The target is the YopX protein of Streptococcus, possibly a single domain of it: MMLKIRVFAKELSKMFWPEDIVYIDYRDKTVTVRGCQHLDCDTCHDEYSWEKCEIMRFTDVLDNSEPRKEIFEGDVVKTTRFVGRADETGGYYEYDKELIGVVKKLEGTWVIDTGNDAVPLWSEIEENEVMGNIYENQEYLKNRGN

The starting design is a 94-residue minibinder: GPGEAEEVMRAMAEVLGKLKDPRAKRMLAGQREEILELFRQKQAGRASFKELLQRARQIAEDFLRDLRLRGVSRADLKLVRQFMKHVLRVLAVN

Backbone model:
């Protein structure tokens, strides 16, 4: 599979999606995107150093919304989890628990970091919904994990 | 309780009637014994509750993945997913 990324340009506070990415220059540590800020130019390329942007990888996972959304690194995801809890007295535990977390890569695995736990991103039985991302929706940084 | 396996098998029969892909029907029907064994192990107390739920989750993950990779439609996958979640919910009740 081809590498797919999106790029958040800090100076513009703007997300560039995969269709806008032209190339990545590892030697100069830059990324080049299509378009410029001038309305009359649609062939200009803009170059950003890696230090001036956040580069986010596509996880190869689609969420469960309709239509499905691609899940990228840094996305804020609402995950509906089955949480089973048994005690020695036979108590029961609610199984449909919604958590909100940030998608990150941890030790080679994509996870949803809920603040209290890091749970696997890929699941055939658990359902995920992209709510936004930490660059365009900074309010989620304060309220995740419950 | 002893009625849990009956409830799950009733739910399976309902889903089998709703599935449109004959491969999905055959594959789900083929999962019957493995699902029943989960409830036998629960009733016998032979595995810890955590281990039982983890095993059941893995069975559901593997089965749904197999259906998806074979090209089963999103609609049929949703029905099977809902059924497997029901199995997990019933299994988790003490």
């Amino acid at each position: 599979m081809m590498l797919k990324i999106r790029v958040f340009a800090k100076e513009l506070s703007k997300m560039f999606w995969p269709e806008d990415i032209v190339y990545i220059d590892y030697r100069d540590k830059t990324v080049t995107v299509r378009g410029c800020q001038h309305l009359d130019c649609d062939t200009c390329h803009d170059e950003y150093s890696w230090e001036k942007c956040e580069i986010m990888r596509f996880t190869d996972v689609l969420d469960n919304s309709e239509p499905r959304k691609e899940i990228f690194e840094g996305d804020v995801v609402k995950t509906t989890r089955f949480v089973g809890r048994a005690d020695e007295t036979g108590g029961y535990y609610e199984y449909d628990k919604e958590l909100i977390g940030v998608v990150k890569k941890l030790e080679g695995t994509w996870v949803i970091d809920t603040g209290n736990d890091a749970v696997p991103l890929w699941s055939e039985i658990e359902e995920n919904e992209v709510m936004g991302n930490i660059y365009e929706n900074q309010e989620y940084l304060k309220n995740r994990g419950n | 309780g002893p009625g849990e396996a009956e409830e799950v098998m009733r739910a399976m029969a309902e889903v089998l009637g709703k599935l449109k892909d004959p491969r999905a029907k055959r594959m789900l029907a083929g999962q019957r014994e493995e699902i029943l064994e989960l409830f036998r192990q629960k009733q016998a107390g032979r595995a810890s509750f955590k281990e039982l739920l983890q095993r059941a989750r893995q069975i559901a993950e593997d089965f749904l993945r197999d259906l998806r990779l074979r090209g089963v439609s999103r609609a049929d996958l949703k029905l099977v997913r809902q059924f497997m979640k029901h199995v997990l919910r019933v299994l988790a009740v003490n």

The site on the target combines strands bearing Phe82, Tyr92, Glu94, Asp96 and Glu127, an acidic loop running from Trp122 to Glu126, and another loop bearing Asn64, Glu66 and Arg68. The binder meets it with helices 3 and 4. All structures and binding effects here are computed, not measured. Each mutant is made from and compared with the incumbent, the best design so far.

## Leu64 to Lys

When Leu64 to Lys is modeled, the complex is greatly destabilized. The helix 3 leucine rests against target Glu124 and Ile125, whereas the mutant has no reliable placement. Burying a charge there may cost more than the nearby glutamate repays.

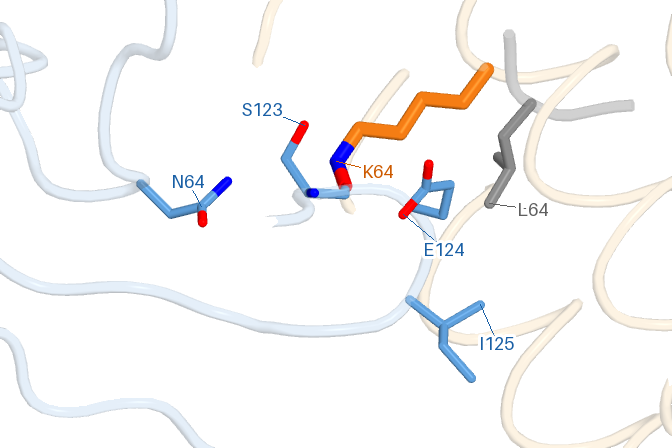
Leu64 to Lys near target Glu124 and Ile125, with the old side chain gray, the new one orange and target residues blue. Dashes in these pictures mark polar contacts in a single prediction; a bond that most other predictions lack is treated as absent in the text.

## Arg81 to Glu, Arg89 to Met

The predicted outcome of Arg81 to Glu with Arg89 to Met is a large loss of binding. On helix 4, Arg81 hydrogen-bonds to the backbone of target Glu124, and Arg89 pairs with target Asp96. The mutant cannot be placed confidently. Losing positive charge against an acidic surface is a plausible cause, though neither mutation is isolated.

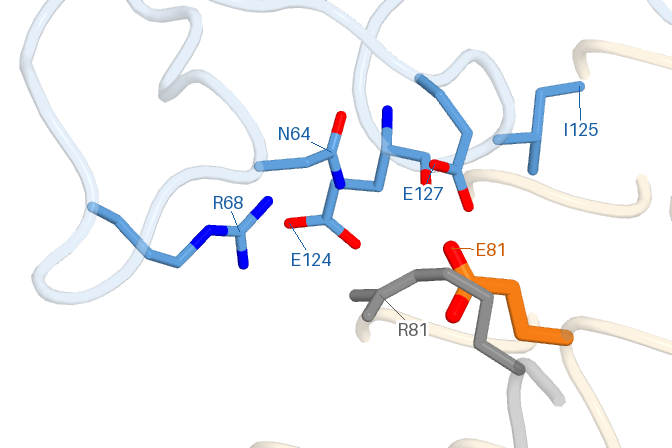
Arg81 to Glu near target Glu124, Ile125 and Glu127.

## Val93 to Thr

If the binder is given Val93 to Thr, it will likely bind about as before. Neither side chain at this loop position touches the target consistently, and the incumbent stays.

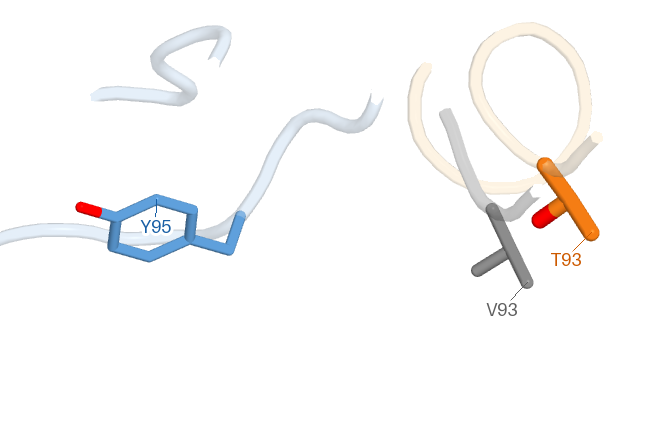
Val93 to Thr, with target Tyr95.

## Leu88 to Ile

The Leu88 to Ile mutant may well bind more tightly than the incumbent, by prediction, and is carried forward. Isoleucine keeps this helix 4 position against target Phe82 and adds Glu94. Binder Arg57 also gains packing against Phe82, and binder Lys85 a salt bridge to target Asp96. Branching nearer the backbone perhaps seats the helix better.

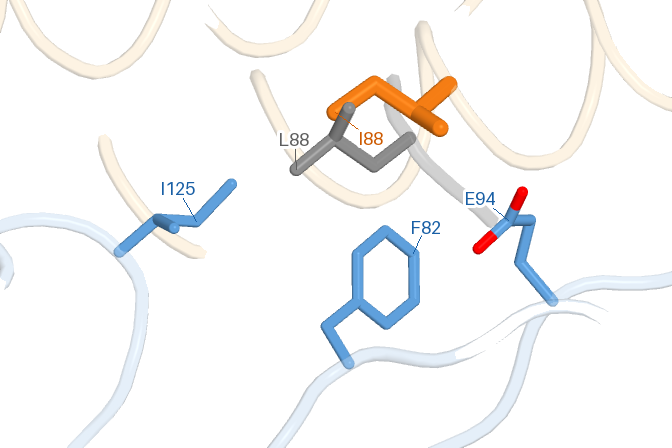
Leu88 to Ile near target Phe82, Glu94 and Ile125.

## Arg74 to His

When Arg74 to His is modeled, the complex is greatly stabilized, and the mutation is kept. The helix 4 arginine bonds to the backbone of target Asn64 and Ser65 and pairs with Glu66, but lies close to the target's positive Arg68. Histidine, mostly neutral, simply rests against that residue. Relief of repulsion may outweigh the lost bonds, which include one from binder Glu61 to target Glu124.

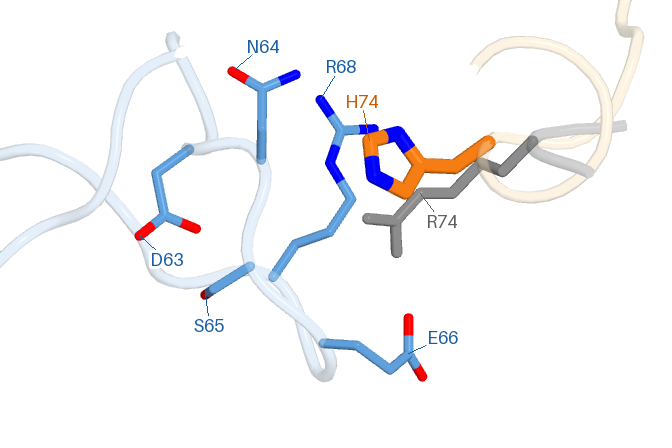
Arg74 to His near target Asn64, Glu66 and Arg68.

## Leu64 to Lys, with Ile88 and His74

In this background, the computed outcome of Leu64 to Lys is again a large loss. The leucine lies against target Glu124, and lysine leaves no dependable model of the complex, suggesting a continued need for nonpolar packing.

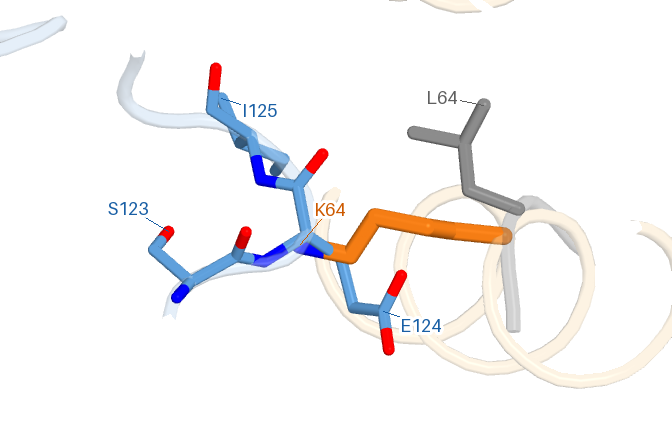
Leu64 to Lys, laid onto the earlier design's pose, near target Glu124 and Ile125.

## Arg89 to Leu

Given Arg89 to Leu, the binder is expected to bind less well. Arginine both leans on target Phe82 and pairs with Asp96. Leucine, shorter and uncharged, holds neither contact.

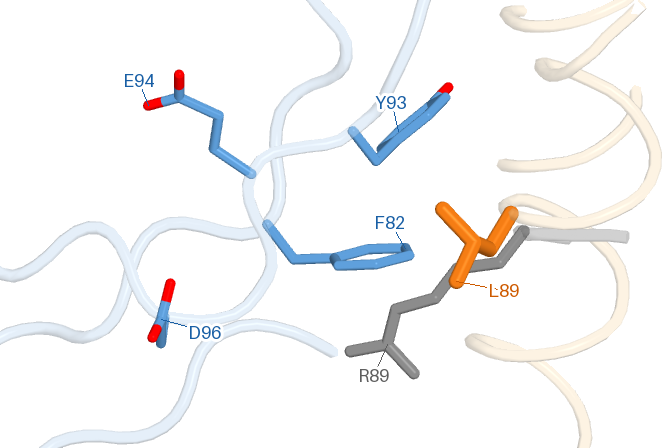
Arg89 to Leu near target Phe82 and Asp96.

## His74 to Asp

The His74 to Asp mutant is predicted to bind far less tightly than the incumbent. Yet aspartate keeps the contact with target Arg68 and adds a salt bridge to it, while binder Glu61 gains hydrogen bonds to target Ser123 and Glu124. The contacts do not explain the loss.

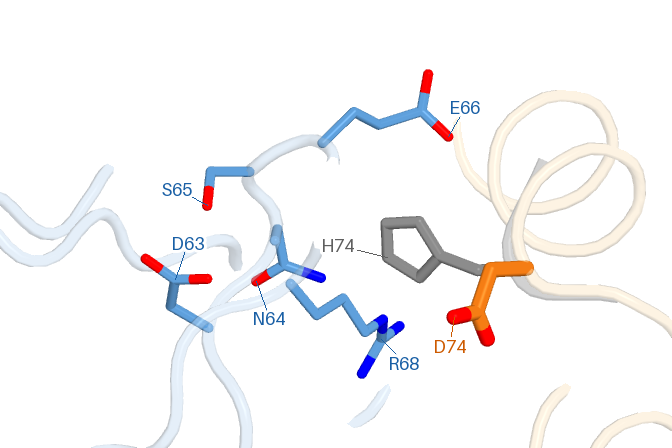
His74 to Asp near target Asp63, Glu66 and Arg68.

## Arg89 to Lys, Asn94 to Gln

When Arg89 to Lys and Asn94 to Gln are modeled together, the complex is destabilized. Lysine touches target Phe82 and Glu94 but, despite its charge, loses the bridge to Asp96. The terminal glutamine grazes target Gly90 and Tyr92, where asparagine has no lasting contact. The missing bridge may be responsible, but the mutations are not separated.

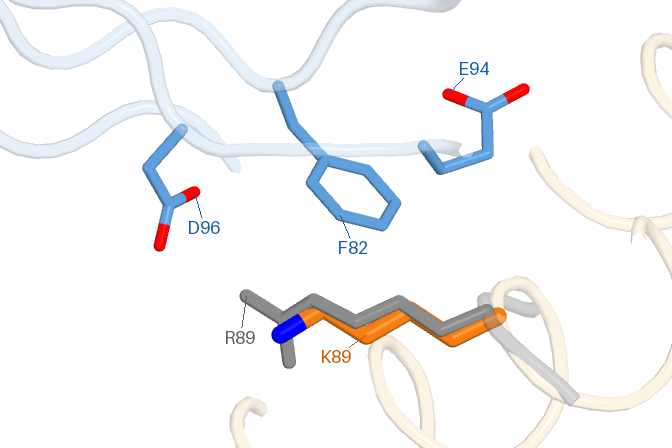
Arg89 to Lys near target Phe82, Glu94 and Asp96.

## Ile88 to Leu, Ala92 to Met

The predicted result of Ile88 to Leu with Ala92 to Met is a large loss. Position 88 gives up target Glu94, while position 92 on helix 4 trades target Tyr92 for Phe82 and Glu94. Binder Arg57 loses its bond to the Phe82 backbone. Methionine may crowd the site, compounding the reversal of a favorable mutation.

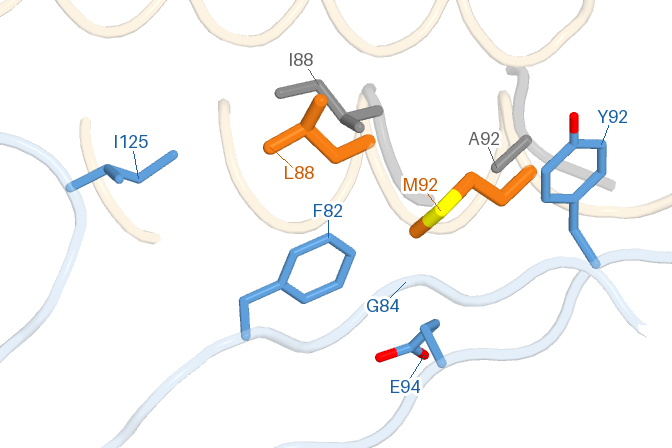
Ile88 to Leu and Ala92 to Met near target Phe82, Tyr92 and Glu94.

## Arg57 to Ala

With Arg57 to Ala, the binder is expected to bind far worse. From helix 3, arginine lies against target Phe82, bonds to its backbone and pairs with Glu94. Alanine's methyl group replaces none of this, and binder Ile88 also loses Glu94.

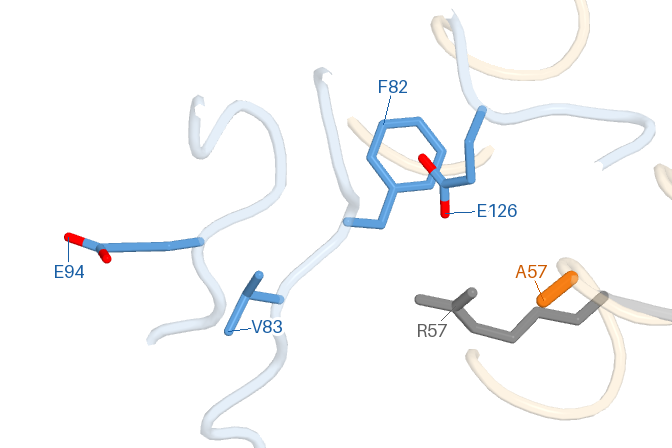
Arg57 to Ala near target Phe82, Glu94 and Glu126.

## Lys85 to Val

Taken alone, Lys85 to Val is predicted to leave binding far weaker than the incumbent's. The helix 4 lysine runs along target Phe82 and Ile125 and pairs with Asp96. Short, neutral valine retains only Phe82, so reach and charge may both matter.

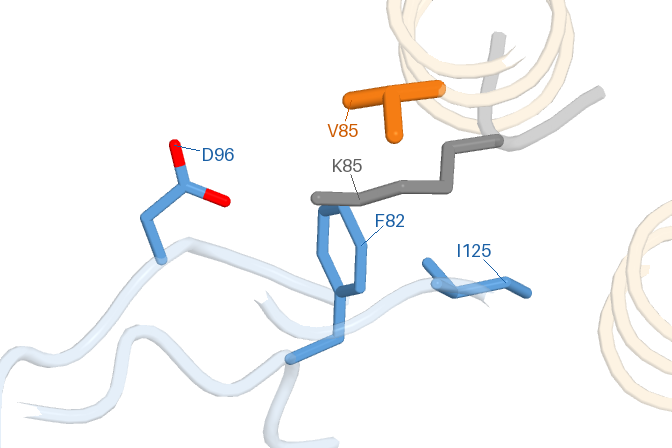
Lys85 to Val near target Phe82, Asp96 and Ile125.

## Lys85 to Met

When Lys85 to Met is modeled, the complex is greatly destabilized and its arrangement becomes uncertain. Methionine approximates lysine's length without its charge, which points to the bridge with target Asp96 as important.

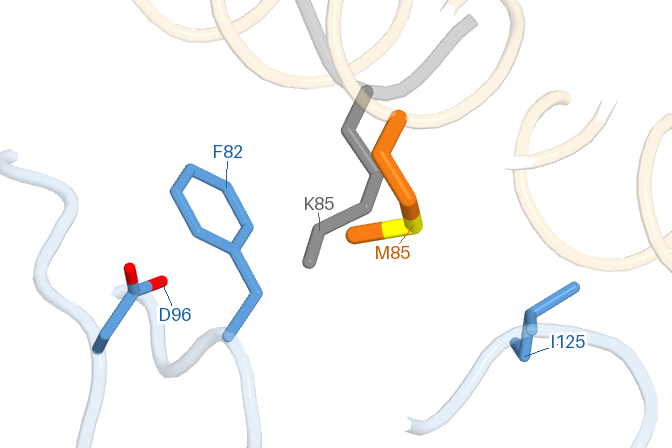
Lys85 to Met near target Phe82, Asp96 and Ile125.

## Leu64 to Tyr, Lys85 to Asn

The computed outcome of Leu64 to Tyr with Lys85 to Asn is a large loss, with no trustworthy pose. A bulky ring replaces the leucine beside target Glu124, and a short amide replaces the partner of target Asp96. Either could be responsible.

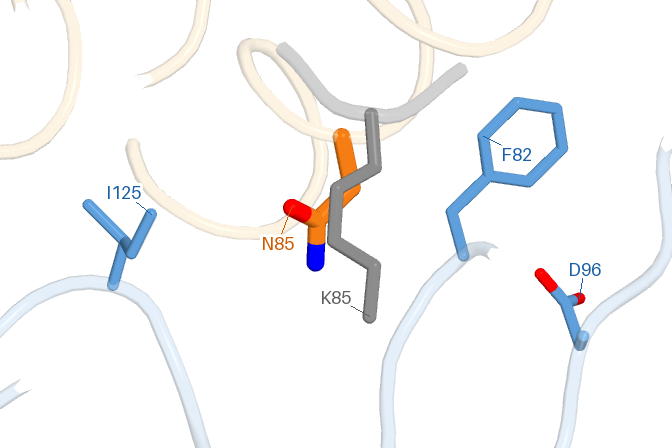
Lys85 to Asn near target Phe82, Asp96 and Ile125.

## Arg89 to Asn

If given Arg89 to Asn, the binder is predicted to bind worse. Asparagine still touches target Phe82 but forms no bridge to Asp96. Leucine and lysine lack that bridge too, suggesting it is arginine's main contribution.

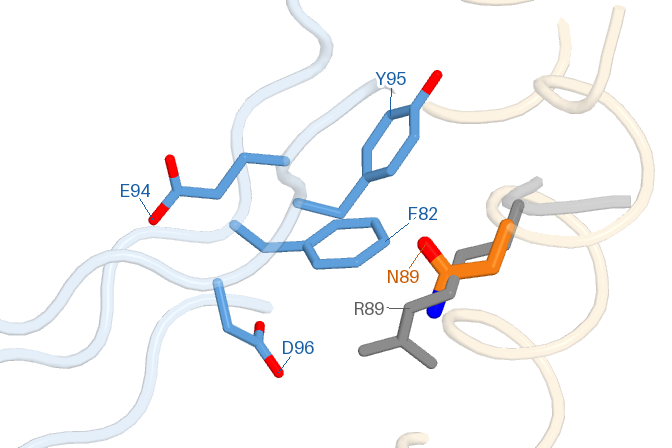
Arg89 to Asn near target Phe82 and Asp96.

## Phe49 to Pro, Leu53 to Ala

The mutant combining Phe49 to Pro and Leu53 to Ala may well bind more tightly, as modeled, and becomes the incumbent. Both original helix 3 residues lie against target Tyr92. Proline has no lasting contact, and alanine only brushes Tyr92 and Glu94. Instead, binder Lys50 reaches Tyr92, and binder Ala92 gains target Tyr93. Less bulk may let these neighbors settle, though neither mutation can be credited alone.

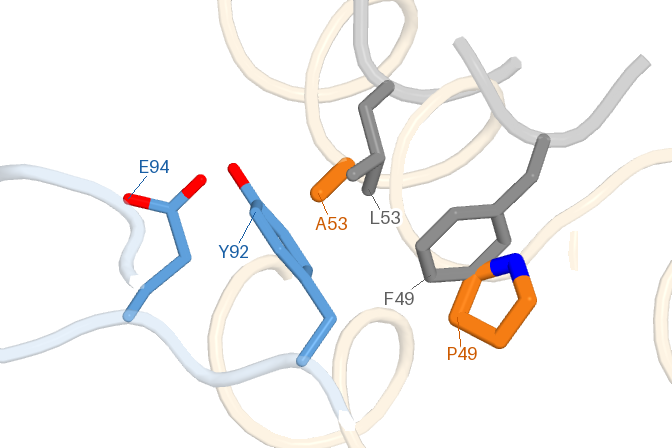
Phe49 to Pro and Leu53 to Ala near target Tyr92 and Glu94.

## Ala53 to Asp

When Ala53 to Asp is modeled, the complex is greatly destabilized. Alanine's light contacts vanish, binder Lys50 leaves target Tyr92, and binder Arg89 loses its bridge to target Asp96. Repulsion from target Glu94 may shift the binder.

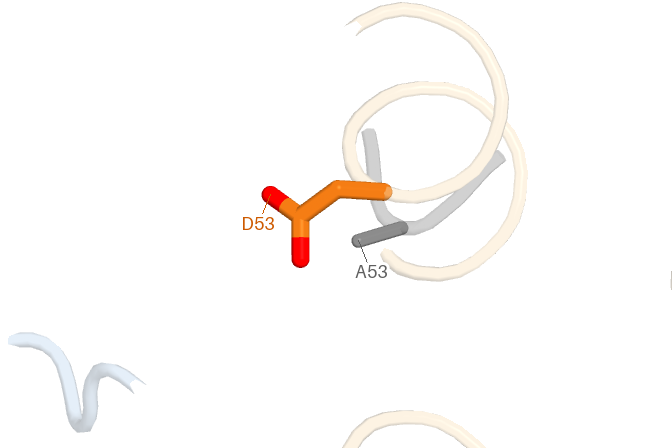
Ala53 to Asp, with the old binder laid onto the new pose.

## Lys50 to Asn

The predicted outcome of Lys50 to Asn is a loss of binding. Both side chains touch target Tyr92, so the contacts leave the difference unexplained.

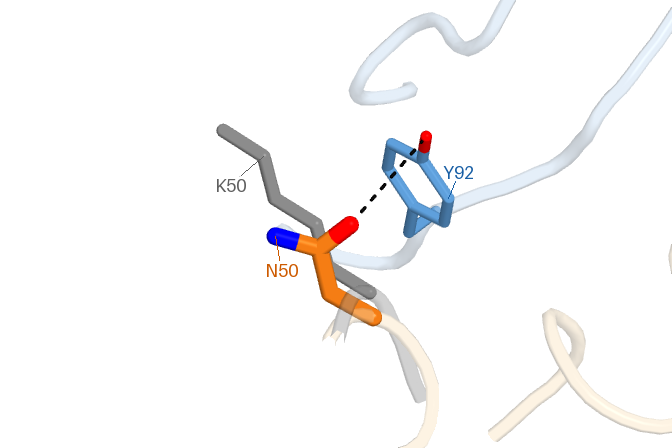
Lys50 to Asn near target Tyr92.

## Arg81 to Asn

Given Arg81 to Asn, the binder is expected to bind far worse. Arginine bonds to the backbone of target Glu124, lies against Ile125 and pairs with Glu127. Asparagine offers only a bond to the Ile125 backbone. Binder Lys85 and Arg89 also lose their bridges to target Asp96, suggesting that Arg81 anchors helix 4.

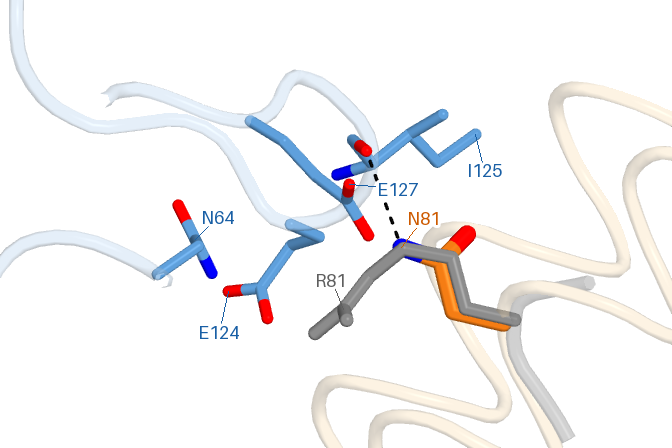
Arg81 to Asn near target Glu124, Ile125 and Glu127.

## What the target favors

The best design carries Phe49 to Pro, Leu53 to Ala, Arg74 to His and Leu88 to Ile. Its interface is confidently modeled, and it is predicted to bind far better than the start.

Its sequence is: GPGEAEEVMRAMAEVLGKLKDPRAKRMLAGQREEILELFRQKQAGRASPKELAQRARQIAEDFLRDLRLRGVSHADLKLVRQFMKHVIRVLAVN

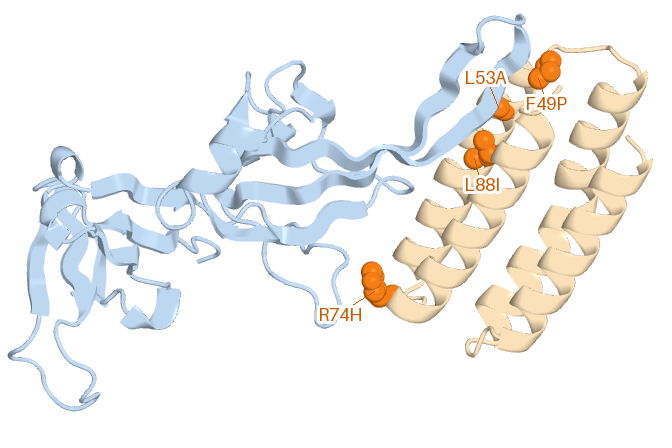
The final complex, with the target pale blue, the binder pale orange and side chains that differ from the start as orange spheres.

The predictions favor long, positive binder side chains that both pack and pair with the target's acids: Arg57 toward Glu94 and Glu126, Arg81 toward Glu127, and Lys85 and Arg89 toward Asp96. These also cover target Phe82 or Ile125, and binder Arg57 and Arg81 add bonds to the target's backbone.

Around them, the models prefer binder Ile88 against target Phe82, leucine at binder position 64 beside target Glu124, and Lys50 against target Tyr92, together with the compact pair Pro49 and Ala53. Facing target Arg68, a mostly neutral histidine at position 74 fares better than arginine or aspartate.

The predictions disfavor shortening or neutralizing the basic anchors, lysine at binder position 64, and aspartate at 53 or 74. An added salt bridge alone is no assurance of tighter predicted binding.